The target was a colicin D domain-containing protein from Mycobacterium persicum.

Target sequence: MERKYYHAKDFGVTDSRGRAGFDAFDRAVKQVVNDPATMHIQGTYRGQPAIIDYNPKSGLCVIQTPDGRFISGWRLNYEQAAYVLNEGKLGGD

Starting minibinder: MTAEELLAYAQSIALLALLLPPDDDDEDDDDDDDDAAGGGHSSLMTIIIIIIRIIDAYAPGMSPAQVRMIYENLRPVFRYVRRKRRARRALQ

The predicted pose of the binder on its target:
Amino acid sequence: MERKYYHAKDFGVTDSRGRAGFDAFDRAVKQVVNDPATMHIQGTYRGQPAIIDYNPKSGLCVIQTPDGRFISGWRLNYEQAAYVLNEGKLGGD
Amino acid sequence: MTAEELLAYAQSIALLALLLPPDDDDEDDDDDDDDAAGGGHSSLMTIIIIIIRIIDAYAPGMSPAQVRMIYENLRPVFRYVRRKRRARRALQ
Repeated sequence: MERKYYHAKDFGVTDSRGRAGFDAFDRAVKQVVNDPATMHIQGTYRGQPAIIDYNPKSGLCVIQTPDGRFISGWRLNYEQAAYVLNEGKLGGD
Repeated sequence: MTAEELLAYAQSIALLALLLPPDDDDEDDDDDDDDAAGGGHSSLMTIIIIIIRIIDAYAPGMSPAQVRMIYENLRPVFRYVRRKRRARRALQ
């Protein structure tokens, strides 16, 4: 969460960097992952197996390891969304 | 327009990509962002982007489950079209 906090604004988290902000970001990420509209795509991130949790209604995306560890997340642009939907890939390869 | 009609419309648009000439950009998607992949200007990618924009126009009137259903049914179509276009290019 801390290394990827620069993405927190995409999830609606505007708190300063700190414990409250990290907790809010973690909560927002979990909300996206658990949203009924979110697709759970088994694909790749930077050439490695990953679960891509893409919400096509909000545009938000969460990347996690196959065993459920958070890697990153942000709001996809249309090209990124098309790449996920077409290839199941983000971050190259 | 119902969610089912929108899906059928989007599928028809995706299948039109089979009529487009083959191009090299179907293979050459690059990252141009921090933790993200960048897409090129491939004909198929452009059509998929158009489909997403169309669905976004109708999404406010649809439930989350309807939006997810549309995209889950579109993904096999995108995969099929990509495979056919890739095979066509390989036969040059």

All structures and outcomes here were computed, not measured.

## Trial 1: D32N/A36G

The D32N/A36G variant, modelled with the target, was seemingly a stronger binder and became the parent sequence. In the binder's acidic loop, Asp32 had made no steady contact, whereas Asn32 brushed target Gln80, Tyr83 and Leu90 through Gly92. Gly36 kept alanine's light touch on target Gln80 but not Trp74. Less charge or more flexibility may have helped, though binder Asp35 lost hydrogen bonds and Arg82 a salt bridge.

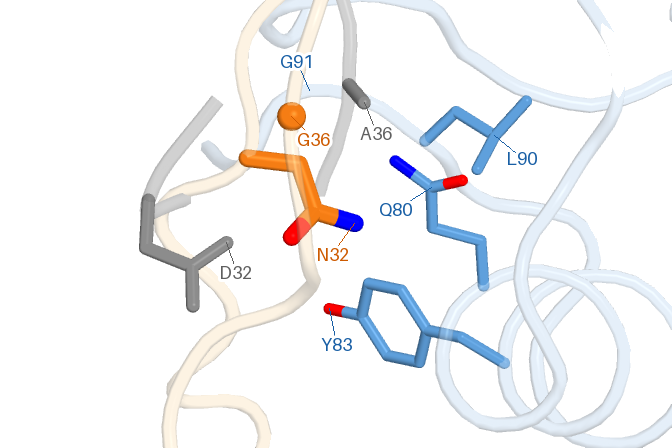
D32N/A36G, with the old binder overlaid on the new pose, old side chains gray, new ones orange, and target Gln80, Tyr83, Leu90 and Gly91 blue. Dashes in these pictures mark polar contacts in a single prediction; a bond that most other predictions lack is treated as absent in the text.

## Trial 2: E72Y

E72Y left predicted affinity about the same and was not kept. In binder helix 3, Glu72 had rested against target Met39, which tyrosine only grazed, suggesting that this contact mattered little.

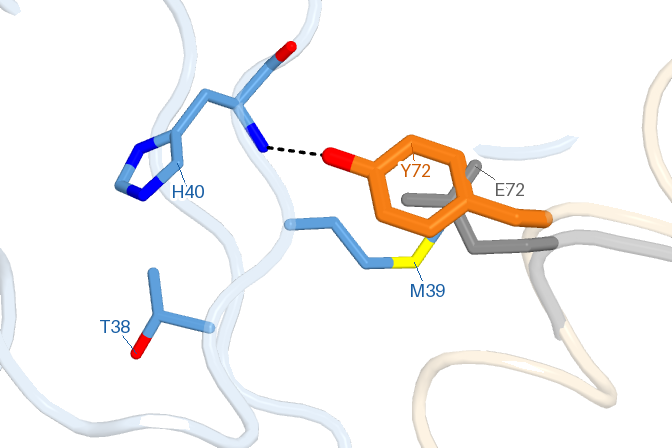
E72Y beside target Thr38, Met39 and His40.

## Trial 3: D29E

Relative to the parent sequence, D29E made a better predicted binder and was carried forward. Either loop residue only skimmed target Tyr83, but binder Asn32 gained a hydrogen bond to target Gln80, and binder Asp35 a salt bridge to target Arg46. The longer side chain perhaps acted indirectly, by repositioning the loop.

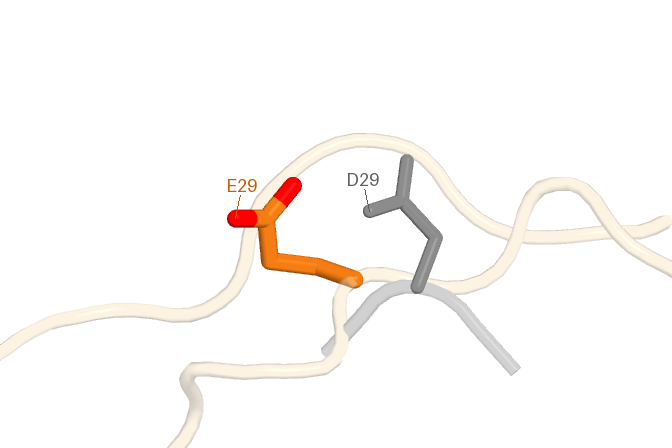
D29E, with no target residue near enough to draw.

## Trial 4: V67T

Swapped into the parent sequence, V67T impaired predicted binding and was dropped. Both side chains packed from helix 3 against target Pro56 and Lys57. Threonine trades a methyl for a hydroxyl, probably a poorer match for a proline ring and lysine's hydrocarbon stem.

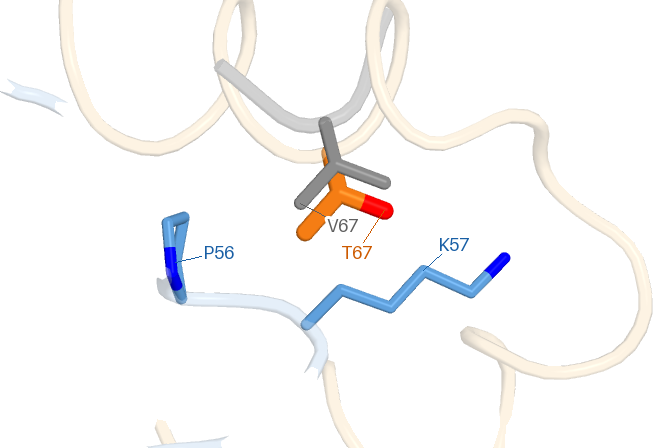
V67T against target Pro56 and Lys57.

## Trial 5: D30N/I49F/R68S

The modelled D30N/I49F/R68S variant appeared to bind far more weakly and was discarded. In the loop, Asn30 added contacts with target Tyr83, Lys89 and Leu90. In helix 2, however, Phe49 kept isoleucine's contact with target Tyr78 but lost Glu79, and in helix 3, Ser68 lacked arginine's reach to target Thr38 and Met39. The helical losses may have outweighed the loop's gains, but no replacement was tested alone.

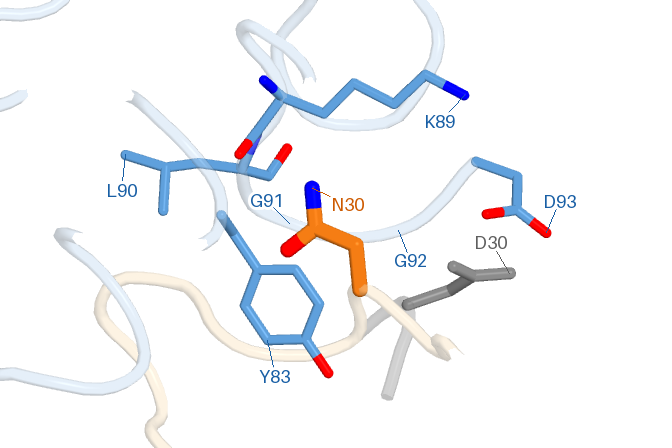
D30N near target Tyr83 and Lys89 through Asp93.

## Trial 6: I52N/R68H/R86K

I52N/R68H/R86K sharply lowered predicted affinity and was rejected. No reliable pose emerged. Previously, binder Ile52 had sat among target Tyr78, Ala81, Ala82 and Leu85, binder Arg68 along target Ala37 through Met39, and binder Arg86 in a salt bridge with target Glu87. Polar asparagine in a greasy patch was one plausible cause, and losing either arginine another.

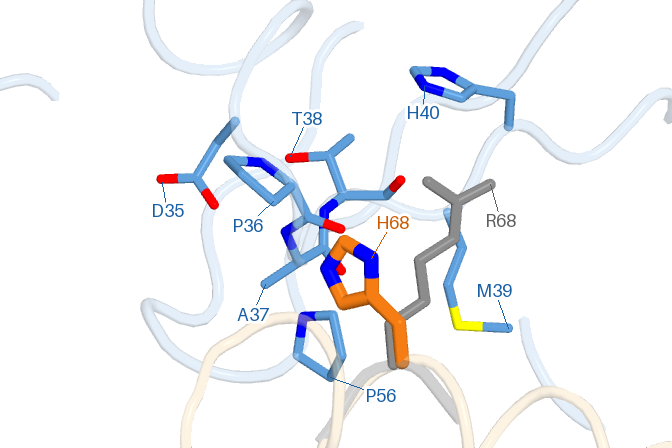
R68H, overlaid on the earlier pose, near target Pro36 through His40.

## Trial 7: I48V

Compared with the parent sequence, I48V gave a poorer predicted binder and was set aside. Valine in helix 2 still touched target Ala82 and Asn86, though perhaps less snugly for being a carbon smaller. Binder Asn32 also lost its hold on target Gln80 and Gly91.

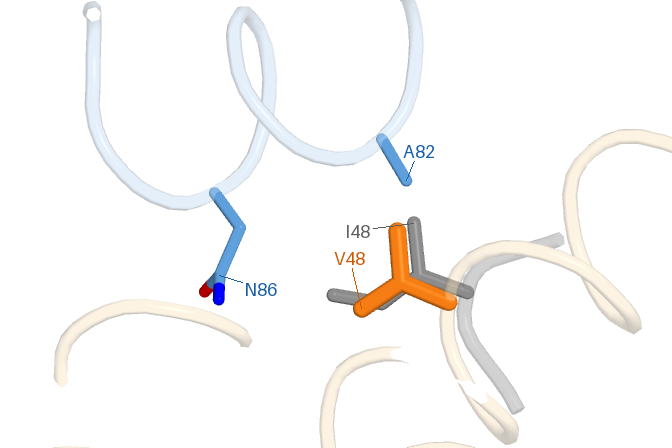
I48V against target Ala82 and Asn86.

## Trial 8: R75F

Introducing R75F severely impaired predicted binding, so the parent sequence stayed. Arg75 in helix 3 had lain against target Met39, Ile41 and Leu85 while hydrogen bonding to the Leu85 backbone. Phenylalanine's rigid ring cannot make that bond, a possible explanation, although the variant could not be placed with confidence.

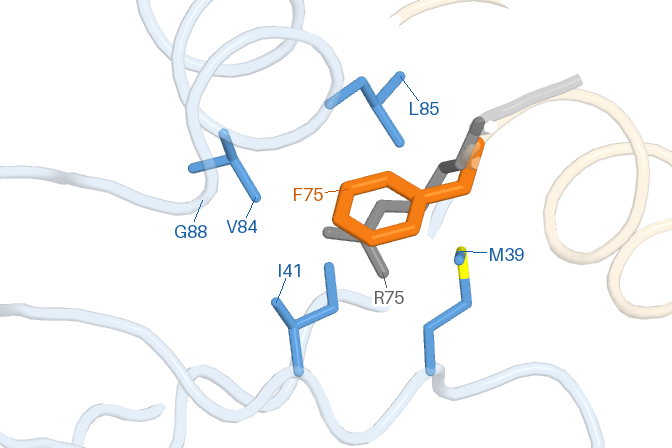
R75F near target Met39, Ile41 and Leu85.

## Trial 9: D56Y

The D56Y variant, modelled in the complex, looked a much weaker binder and was not retained. Asp56 in helix 2 had hydrogen bonded to target Tyr78. The variant's pose was uncertain, but a bulky ring may not have fitted where a short acceptor did.

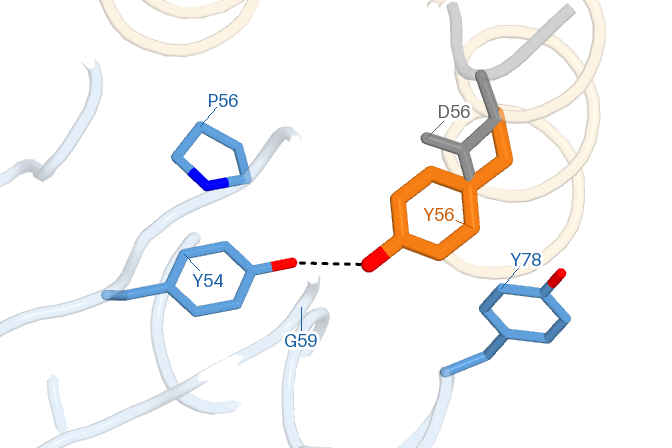
D56Y near target Tyr54, Pro56 and Tyr78.

## Trial 10: D33A

D33A lowered predicted affinity and was dropped. The loop's Asp33 had formed a salt bridge with target Arg46, packed against Tyr45 and Gly91, and bonded through its backbone to Gln80. Alanine merely brushed target Gln80 and Gly91, suggesting that the carboxylate helped anchor the loop.

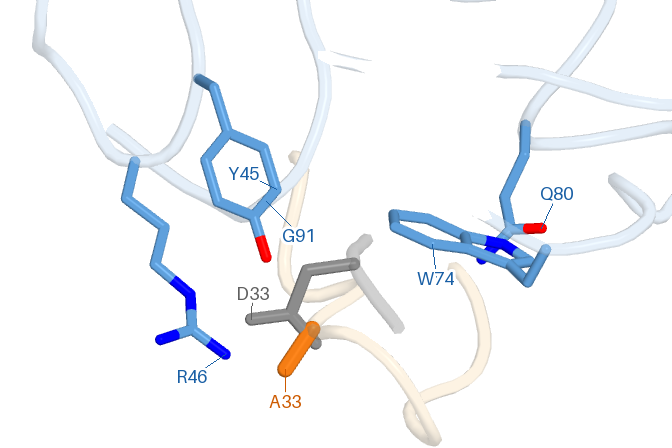
D33A among target Tyr45, Arg46, Gln80 and Gly91.

## Trial 11: M45L

Against the parent sequence, M45L made a poorer predicted binder and went no further. Both helix 2 residues contacted target Ala82 and Tyr83, but binder Asn32 lost its hydrogen bond to target Gln80, and binder Asp33 its bridge to target Arg46. Branched leucine may have fitted differently from flexible methionine, disturbing the loop.

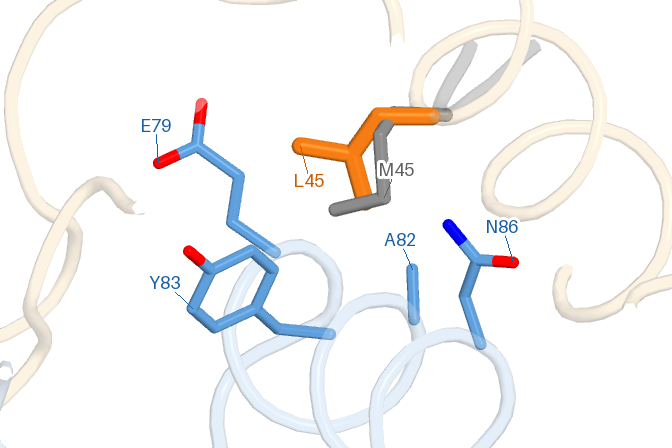
M45L beside target Ala82, Tyr83 and Asn86.

## Trial 12: N32L/V67Y/E72L

Placed in the parent sequence, N32L/V67Y/E72L greatly weakened predicted binding and was rejected. Binder Asn32 had bonded to target Gln80 and Gly91, while binder Val67 had touched target Pro56 and Lys57, and binder Glu72 target Met39. Losing the amide or crowding position 67 could have hurt, but there was no trustworthy pose to inspect.

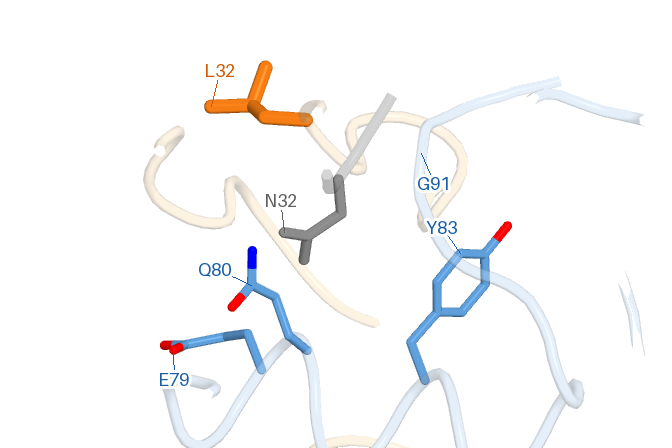
N32L near target Gln80, Tyr83 and Gly91.

## Trial 13: D30G/D33P

In the model, D30G/D33P was seemingly a weaker binder, and it was not kept. Gly30 lost aspartate's backbone hydrogen bond with target Gly92, and Pro33 only grazed target Arg46 and Gly91. As with D33A, the missing salt bridge was a likely contributor.

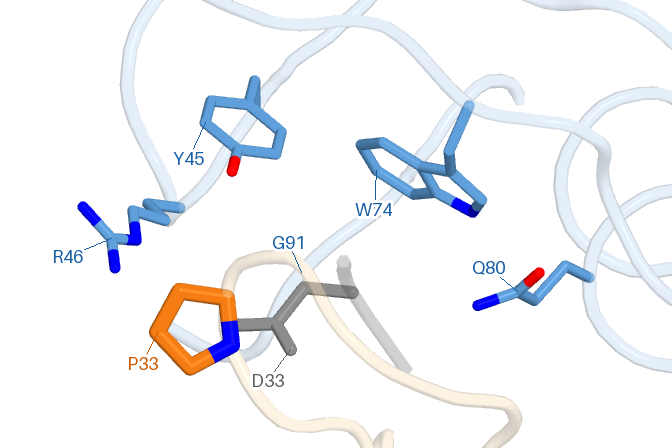
D33P among target Tyr45, Arg46, Gln80 and Gly91.

## Trial 14: D30G/A65E/Y71M

D30G/A65E/Y71M raised predicted affinity and became the parent sequence. Gly30 again gave up the bond to target Gly92. In helix 3, Glu65 brushed target Pro36 where alanine had made no steady contact, and Met71 took over tyrosine's packing against target Met39, Pro56 and Leu85. These contacts did not explain the gain. Binder Asn32 also lost its hydrogen bond to target Gln80, so that bond was apparently dispensable.

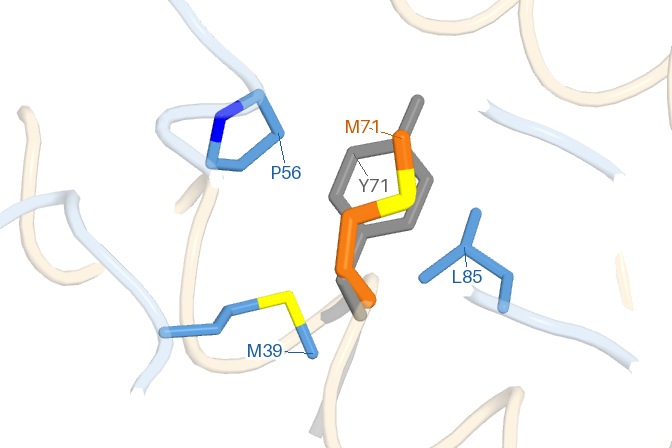
Y71M against target Met39, Pro56 and Leu85.

## Trial 15: E65I

Relative to this parent sequence, E65I made a better predicted binder and was adopted. Where glutamate had hardly reached target Pro36, isoleucine packed against both Pro36 and Ala37, a nonpolar surface that probably suited it better. Binder Arg68 also gained a hydrogen bond to the target's Pro36 backbone, while binder Pro64 withdrew from the patch.

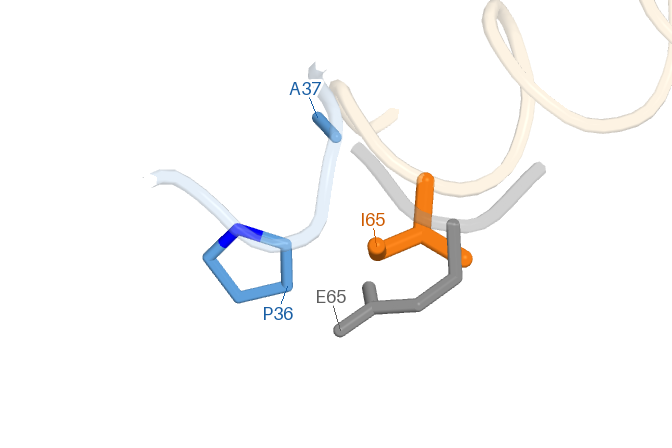
E65I against target Pro36 and Ala37.

## Trial 16: I52V

Swapping in I52V did not appreciably alter predicted binding, and isoleucine stayed. Valine kept contact with target Tyr78 but lost Ala81, Ala82 and Leu85. A smaller hydrophobic residue was apparently enough here, unlike at binder position 48.

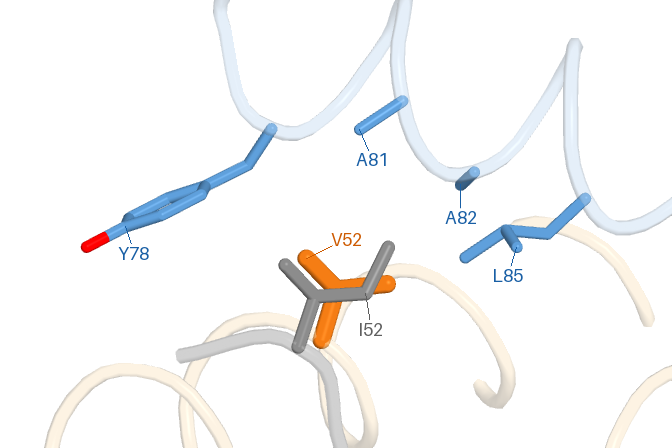
I52V near target Tyr78, Ala81, Ala82 and Leu85.

## Trial 17: E4L/D33P/I52V

The E4L/D33P/I52V variant was modelled as a weaker binder and was discarded. Position 4 in helix 1 had no steady target contact before or after, and Val52 again held only target Tyr78. Pro33 lost the bridge to target Arg46, making it the likeliest cause, since I52V alone had been neutral.

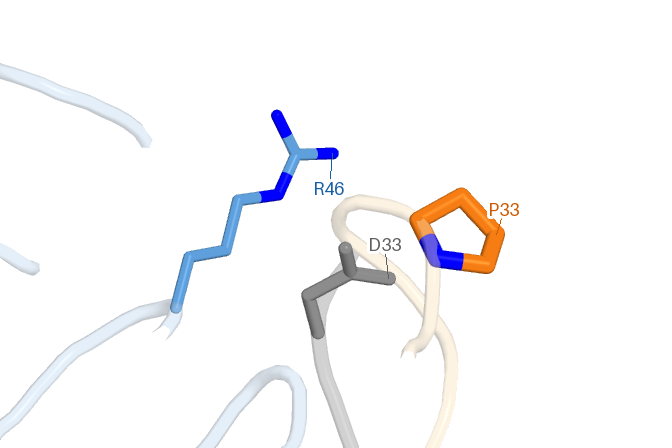
D33P near target Arg46, with the old binder overlaid on the new pose.

## Trial 18: D35A/L44F/I52V

D35A/L44F/I52V reduced predicted affinity and was dropped. Ala35 gave up aspartate's salt bridge to target Arg46, and binder Asp33 lost its own too. Phe44, like leucine, scarcely met target Asn86, and Val52 behaved as before. Weaker charge pairing in the loop seemed a reasonable explanation, though L44F could not be excluded.

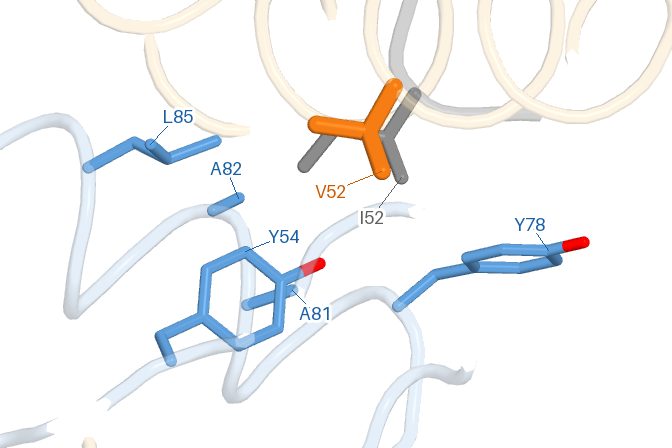
I52V beside target Tyr54, Tyr78, Ala81, Ala82 and Leu85.

## Trial 19: D33P

Compared with the parent sequence, D33P alone made a far poorer predicted binder and was rejected. Proline kept none of aspartate's steady contacts, and neighbouring binder Asp34 stopped packing against target His7 and Trp74. Besides removing a charge, proline restricts the backbone, which may have distorted the loop.

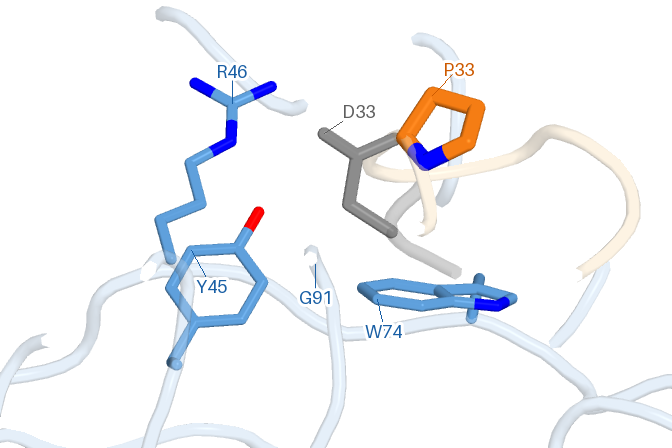
D33P near target Tyr45, Arg46, Trp74 and Gly91.

## What the predictions favor

The best design came from trial 15 and carried D29E/D30G/D32N/A36G/A65I/Y71M. It had a confidently modelled interface and was predicted to bind far better than the start.

Final sequence: MTAEELLAYAQSIALLALLLPPDDDDEDEGDNDDDGAGGGHSSLMTIIIIIIRIIDAYAPGMSPIQVRMIMENLRPVFRYVRRKRRARRALQ

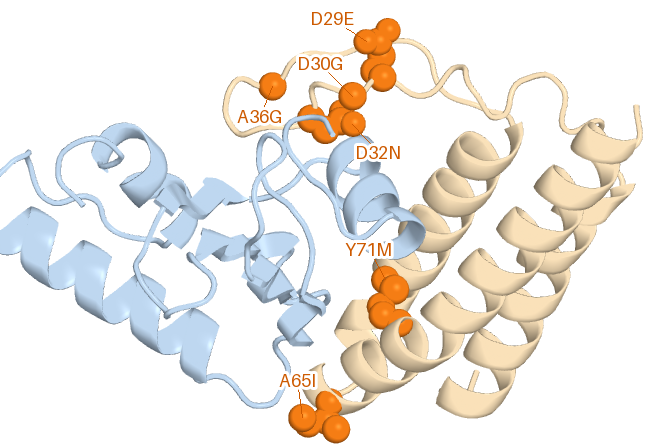
The final complex, with the target pale blue, the binder pale orange and side chains changed from the start as orange spheres.

The predictions favor an acidic binder loop, with Asp33, Asp34 and Asp35 pairing with target Arg46, and Asp34 also reaching target Lys4. The evidence is clearest for Asp33, where both alanine and proline weakened predicted binding.

Along the target helix from Tyr78 to Asn86, they favor hydrophobic binder residues: Met45 over leucine, Ile48 over valine, and isoleucine or valine at 52, with Ile49 alongside. Binder Asp56 supplies a small hydrogen bond acceptor for target Tyr78.

In helix 3, they favor nonpolar side chains at 65, facing target Pro36 and Ala37, and at 67, facing target Pro56. Binder Met71 packs nearby, while Arg68 and Arg75 lay their long side chains across target Met39 and can bond to its neighbouring backbone or to that of Leu85. The models argue against removing the acid at binder position 33, putting threonine at 67, or introducing aromatic rings at 56 or 75.